Researcher: The target is a fibronectin type-III domain-containing protein from Saprolegniaceae, possibly just one domain of it.

Target sequence: MAVAPPRCVGRTEVSIDMEIDEFSNEVSYVFQYKQPHEKWDDAVAVVAPQPRAILDDLNPTCTYHIRVQATTKATGAVAYSEAVAVDTEVPGCTPSPTCTIL

Starting minibinder: GNESREAKRLILRIMEILLRFLRDPGGYSTQETLEEIEEIAKEIVEVVKGNARKKLKARKILSMVQYNRENPSPHIEANFEFLYRRLMILRAMQ

Structure prediction before any mutation:
């Protein structure tokens, strides 16, 4: 079973808005996210009962690696998407690109 | 508990290091500051590991420190201010 990588549809300094393409009600989806230096075993899981989910309470100014775990409800079969990399924004500078840090 | 008291002590140590840096940003090495903070944050994770909510918060603090150590940022002062606010929240949970 192949699972498409999720798409970033928005972000802030502390959140990333993700979307699952080809969402099926016969599959259970969980987003997993981590920073690049962390292991997938330590990734944070966010259940996605809908095609969109907000990953919140994130660290600013950093890259997150995000993937989707898909479980076929009827069989319990598990598959993982490829990971995508998304950067959070700088703290206190949204929406201004000219925010200066002292 | 003893764990709560120890966590507060360690959190306050990081907060003092951050304030020291922020009050005189040219006076302290960013990398040395991050190294010092990282060691303390590792201890906090161990002390609070029996509480899932505290462990998650402490691990996010540690992850932020590790990321900034490995990926130097032109926004380190803003990141340290954010980190300070996260530490205030974790301290309040104790």
């Amino acid at each position: 079973m192949a699972v498409a990588p999720p798409r970033c549809v928005g972000r802030t300094e502390v959140s990333i808005d993700m979307e699952i393409d080809e969402f099926s009600n016969e599959v259970s989806y969980v987003f997993q996210y981590k920073q690049p230096h962390e292991k997938w075993d330590d990734a944070v899981a966010v259940v996605a009962p809908q095609p969109r989910a907000i990953l919140d309470d994130l660290n600013p100014t950093c890259t997150y690696h995000i993937r989707v775990q898909a479980t076929t409800k009827a069989t319990g079969a598990v598959a993982y998407s490829e990971a995508v990399a998304v950067d959070t924004e700088v703290p206190g500078c949204t929406p201004s690109p000219t925010c200066t840090i002292l | 508990g003893n764990e709560s008291r120890e966590a507060k002590r360690l959190i306050l140590r990081i907060m003092e290091i951050l304030l020291r840096f922020l009050r005189d940003p040219g006076g302290y090495s960013t990398q040395e500051t991050l190294e010092e903070i990282e060691e303390i944050a590792k201890e906090i994770v161990e002390v609070v590991k029996g509480n899932a909510r505290k462990k998650l918060k402490a691990r996010k603090i540690l992850s932020m420190v590790q990321y900034n150590r490995e990926n130097p940022s032109p926004h380190i002062e803003a990141n340290f201010e954010f980190l300070y606010r996260r530490l205030m929240i974790l301290r309040a949970m104790q």

Modeller: Every structure and binding outcome here is computed, not measured.

Researcher: What does N79Y, in the binder's fourth helix, do?

Modeller: It is predicted to destabilize the complex severely. N79 hydrogen-bonds to the target's T61, whereas the tyrosine mutant cannot be placed on the target with confidence. A large, rigid ring probably fits poorly where a small amide meets this loop. The starting design remains the reference.

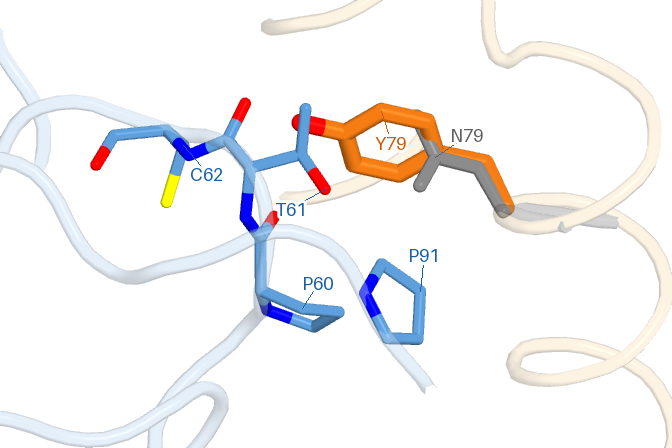
N79Y overlaid on the earlier pose, with the old side chain in gray, the new in orange, and target residues P60, T61, C62 and P91 in blue. Dashes in these pictures mark polar contacts in a single prediction; the text goes by what most predictions agree on, which may be fewer bonds.

Researcher: And R86N, further along that helix?

Modeller: Computed binding drops sharply. R86 forms a salt bridge with the target's D57 and hydrogen-bonds to N59 and the backbone of D57 and L58. With asparagine, no reliable binding arrangement emerges. It is polar, but presumably lacks the reach and charge to engage this loop as arginine does.

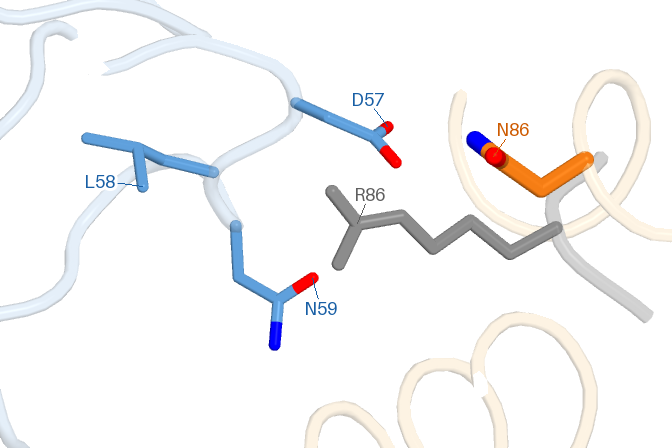
R86N beside target residues D57, L58 and N59.

Researcher: What about S63G, in the third helix?

Modeller: Predicted binding is improved, and this mutant becomes the reference. The serine hydrogen-bonds to the target's E38, while the glycine bonds through its backbone to Q35. Glycine usually costs a helix some stability, but here the absence of a side chain may let the helix settle closer to the target.

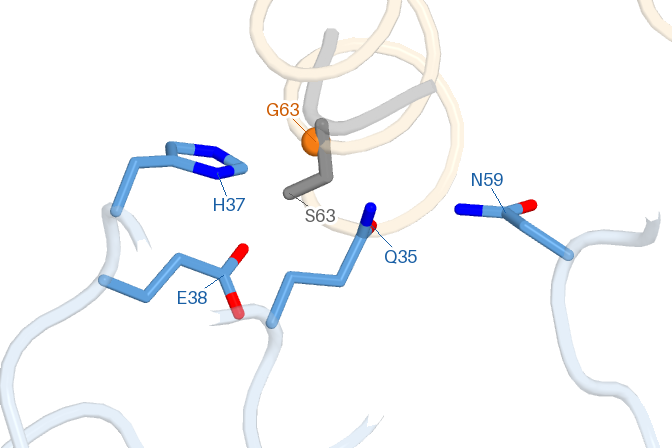
S63G with target residues Q35, H37, E38 and N59.

Researcher: How does R59L fare on that background?

Modeller: Computed binding goes down steeply. The binder's R59 lies against D42, in a helix of the target, and forms a salt bridge with it. With leucine, the binder's placement becomes uncertain. A hydrocarbon side chain offers a carboxylate neither charge nor hydrogen bonds, which likely explains the loss.

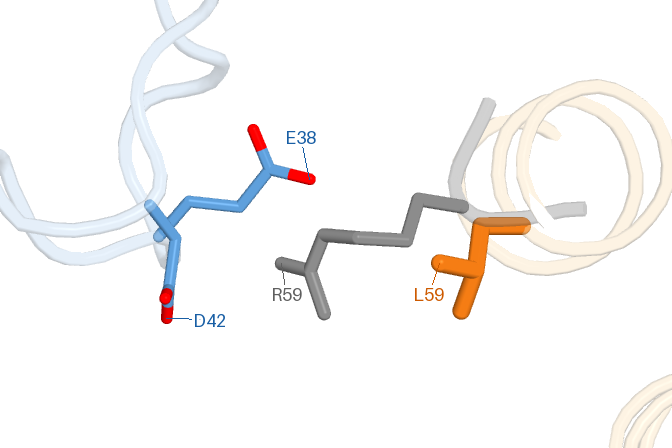
R59L near target residues E38 and D42.

Researcher: What happens with Q66K, also in the third helix?

Modeller: Predicted binding is reduced, so glutamine stays. Q66 both rests against the target's H37 and hydrogen-bonds to it, and lysine keeps only the resting contact. Elsewhere, the binder's R59 gains a salt bridge to E38 but no longer nestles against D42, and its K60 loses a hydrogen bond to the target's Y33. The amide seems the better partner for histidine, though those shifts may contribute.

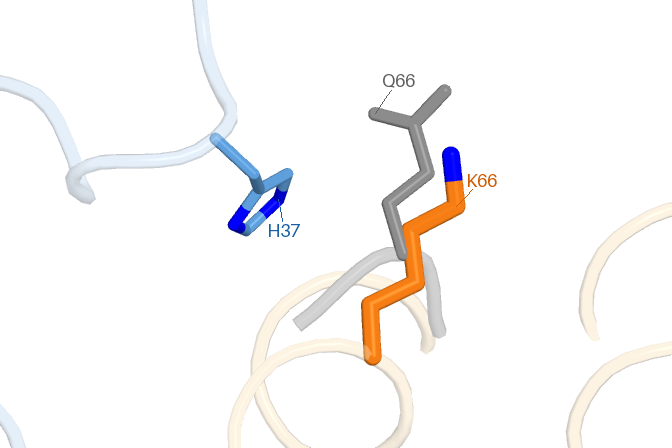
Q66K next to the target's H37.

Researcher: And K54L, earlier in the same helix?

Modeller: Predicted binding is essentially unchanged, and the replacement is not kept. Neither lysine nor leucine makes lasting contact with the target, so trading charge for hydrophobicity here probably matters little to the interface.

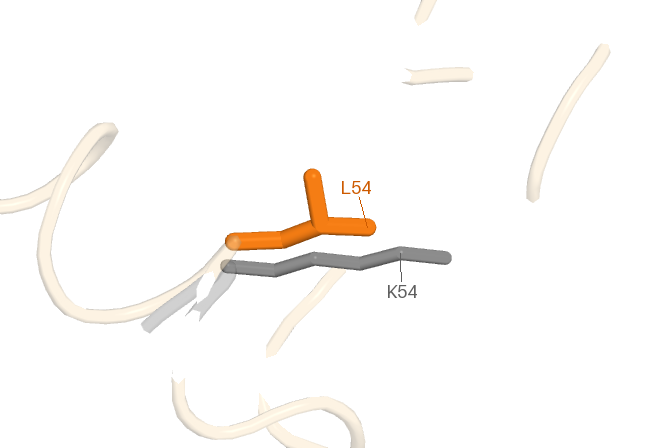
K54L, with no target residue close enough to be drawn.

Researcher: What does the charge reversal K60E do?

Modeller: The complex is predicted to be strongly destabilized. The binder's K60 lies along the target's D57, forming a salt bridge with it and a hydrogen bond to its backbone. It also bonds to Y33 and, through its own backbone, to N59. The glutamate mutant has no dependable docked position, plausibly because it brings negative charge up to D57 and the neighbouring D56.

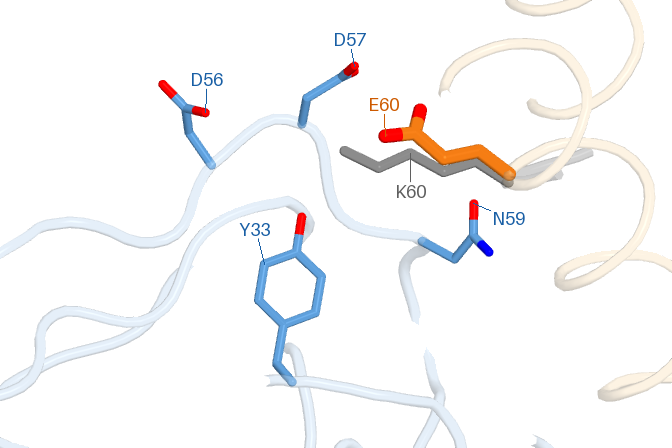
K60E overlaid on the earlier pose, with target residues Y33, D56, D57 and N59.

Researcher: How about Y67V, in the third helix?

Modeller: Computed binding falls a long way. Y67 sits against the target's P36 and C62 and hydrogen-bonds to both the side chain and backbone of T63. With valine, the prediction cannot settle on a complex. Valine is much shorter and has no hydroxyl, so it probably supplies neither the broad surface nor the polar anchor.

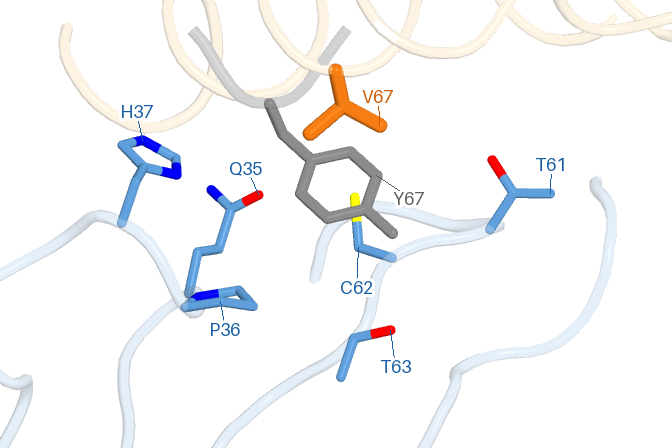
Y67V among target residues Q35, P36, H37, T61, C62 and T63.

Researcher: Back in the fourth helix, what about R86Y?

Modeller: Predicted binding is greatly reduced. Arginine's bonds to the target's D57, L58 and N59 give way to an uncertain placement. Tyrosine can donate a hydrogen bond, but one neutral hydroxyl seems a poor substitute for a charged group that donates in several directions.

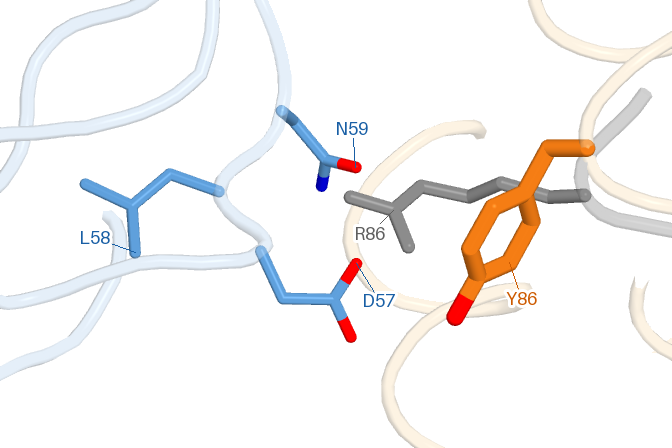
R86Y overlaid on the earlier pose, with target residues D57, L58 and N59.

Researcher: And R86F?

Modeller: That is also predicted to destabilize the complex heavily, with no trustworthy docking. Phenylalanine can form neither arginine's salt bridge to the target's D57 nor its hydrogen bonds. Bulk alone apparently does little for a site lined with oxygen atoms.

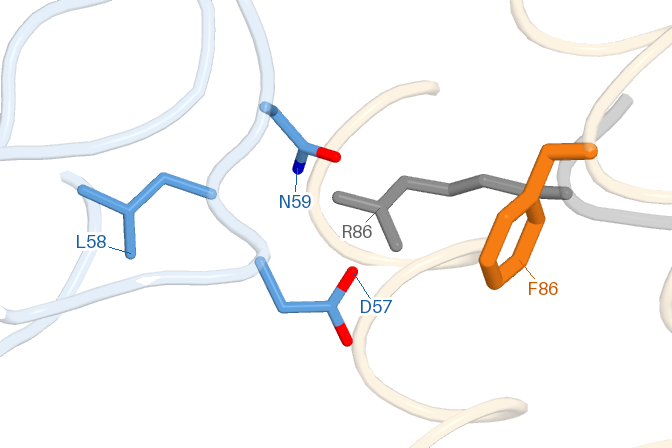
R86F overlaid on the earlier pose, beside target residues D57, L58 and N59.

Researcher: What does Y67L give?

Modeller: A large fall in computed binding. Where tyrosine spans the target's P36, C62 and T63, leucine leaves the binder's position unresolved. It is longer than valine yet likewise lacks the flat ring and hydroxyl. Hydrophobicity alone seems insufficient, though these mutants cannot tell us which feature matters more.

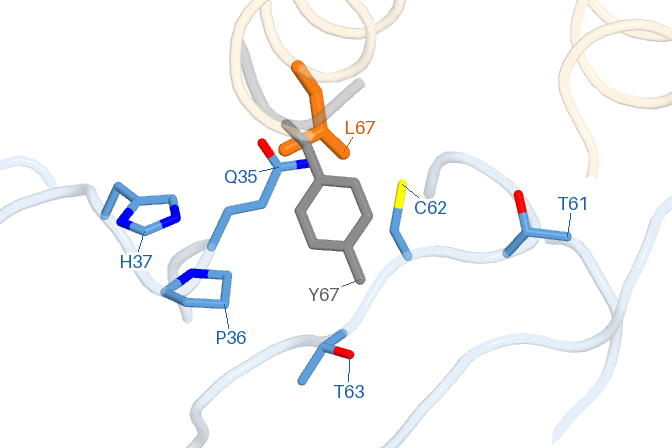
Y67L with target residues Q35, P36, H37, T61, C62 and T63.

Researcher: How does R86H compare with the reference?

Modeller: Predicted binding is much reduced, and again no clear complex emerges. Histidine is shorter than arginine and mostly uncharged at neutral pH, so it is unlikely to reproduce the bonds to the target's D57, L58 and N59. Together, the replacements here suggest a need for reach, positive charge and hydrogen-bond donors in one side chain.

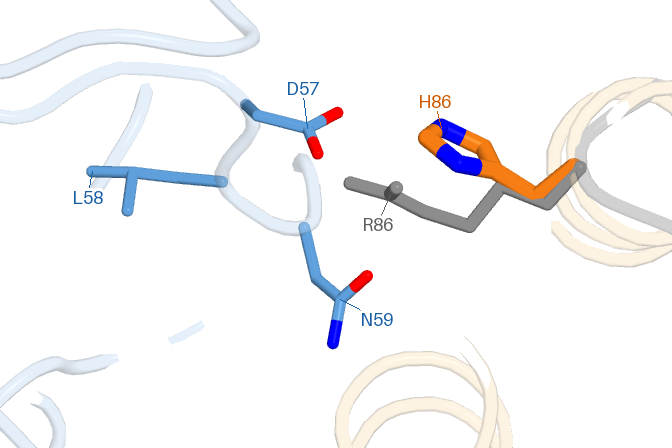
R86H overlaid on the earlier pose, near target residues D57, L58 and N59.

Researcher: What about G63Q?

Modeller: Computed binding goes down sharply, so glycine stays. Glutamine exchanges the backbone bond to the target's Q35 for a hydrogen bond to E38, serine's former partner. Meanwhile, the binder's R59 no longer lies snugly against D42, K60 loses its bond to Y33, and Q66 loses its bond to H37. With glycine ahead of both serine and glutamine, I infer that space is tight and a larger side chain displaces the helix.

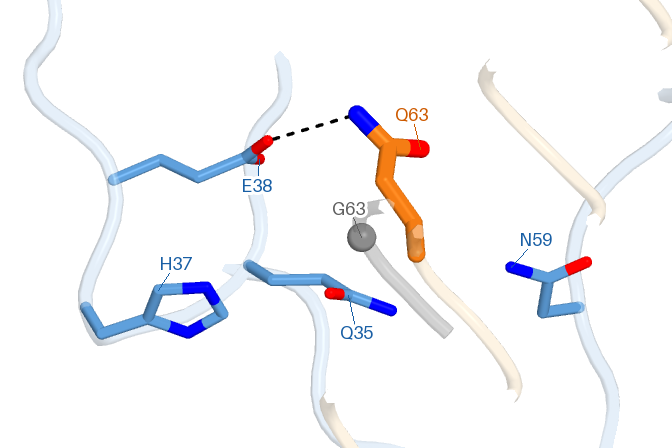
G63Q beside target residues Q35, H37, E38 and N59.

Researcher: And S29D, in a binder loop?

Modeller: This replacement is predicted to stabilize the complex, and it joins S63G in the reference. Neither serine nor aspartate touches the target consistently, so the contacts do not explain the gain.

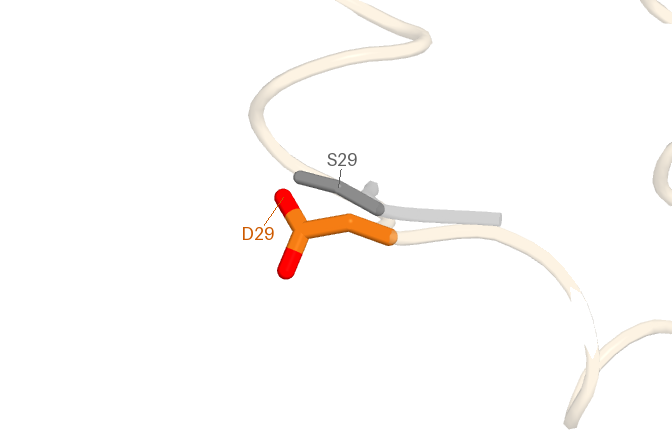
S29D, with no target residue near enough to be shown.

Researcher: What does N79Q do?

Modeller: Computed binding goes up, making this mutant the new reference. Asparagine's hydrogen bond to the target's T61 is replaced by one from glutamine to the backbone of P60. The binder's Y67 also gains close contact with T63, while G63 loses its backbone bond to Q35, which thus appears dispensable. A slightly longer, flexible amide may suit this loop in a way that tyrosine's rigid ring does not.

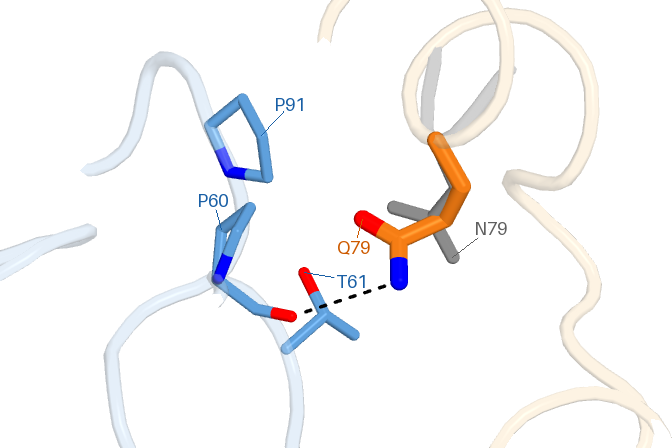
N79Q with target residues P60, T61 and P91.

Researcher: How about F82L, a turn further along?

Modeller: Predicted binding is drastically reduced. F82 covers the target's V14 and P60, a nonpolar patch formed by loops, and the leucine mutant finds no convincing position on the target. Leucine is hydrophobic too, but probably too small or wrongly shaped to replace the ring.

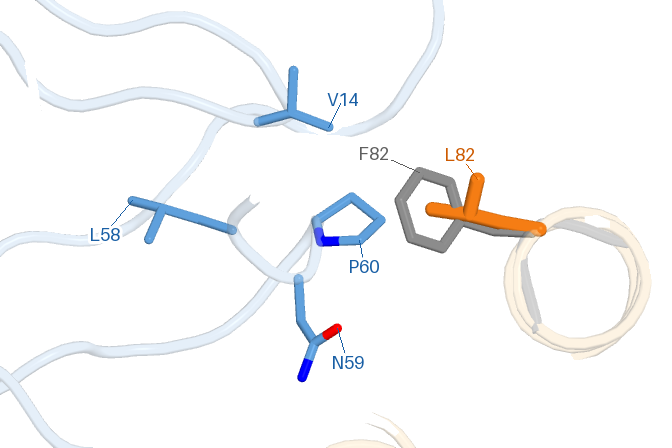
F82L overlaid on the earlier pose, with target residues V14, L58, N59 and P60.

Researcher: And L56F, in the third helix?

Modeller: Computed binding goes down, so leucine stays. Both side chains touch V44 on a target strand. With phenylalanine, the binder's K60 gains close contact with D57, but R59 loses its salt bridge to D42. The larger ring may shift the helix enough to disturb that charge pair.

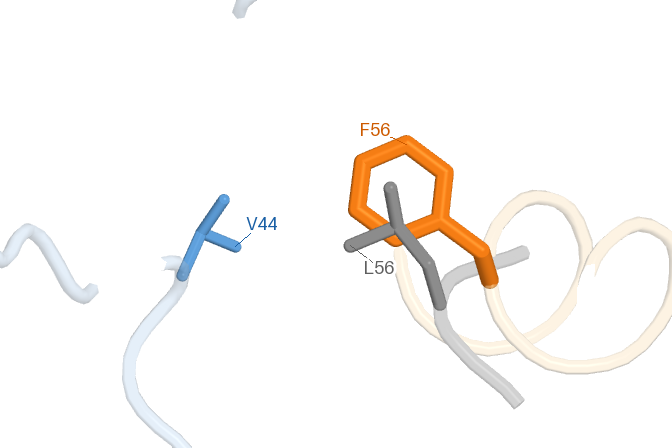
L56F against the target's V44.

Researcher: Which design comes out best overall?

Modeller: The one combining S63G, S29D and N79Q, with a confidently modelled interface and predicted binding greatly improved over the start.

Final sequence: GNESREAKRLILRIMEILLRFLRDPGGYDTQETLEEIEEIAKEIVEVVKGNARKKLKARKILGMVQYNRENPSPHIEAQFEFLYRRLMILRAMQ

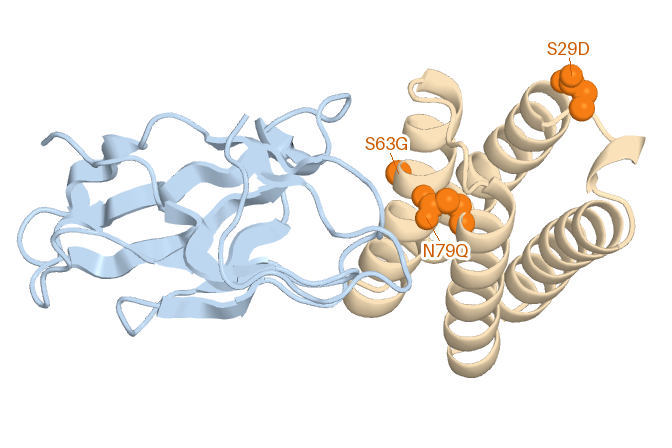
The whole final complex, with the target in pale blue, the binder in pale orange, and side chains that differ from the start as orange spheres.

Researcher: What does this target want from a binder?

Modeller: The predictions favor long, positive side chains on the third and fourth helices facing the target's acidic residues: R59 at D42, and K60 and R86 at D57. They favor aromatic rings at Y67, against the target's P36, C62 and T63, and at F82, over V14 and P60. Amides suit Q66, facing H37, and Q79, facing the P60 backbone. Glycine is preferred at binder position 63 and leucine at 56, while D29 helps for unexplained reasons. The binder's K57, M64 and H75 also contact the target, but their importance is untested.

The predictions argue against neutralizing R59 or R86, reversing the charge of K60, putting lysine at 66, trading Y67 or F82 for smaller aliphatic residues, and adding bulk at 63 or an aromatic ring at 56 or 79.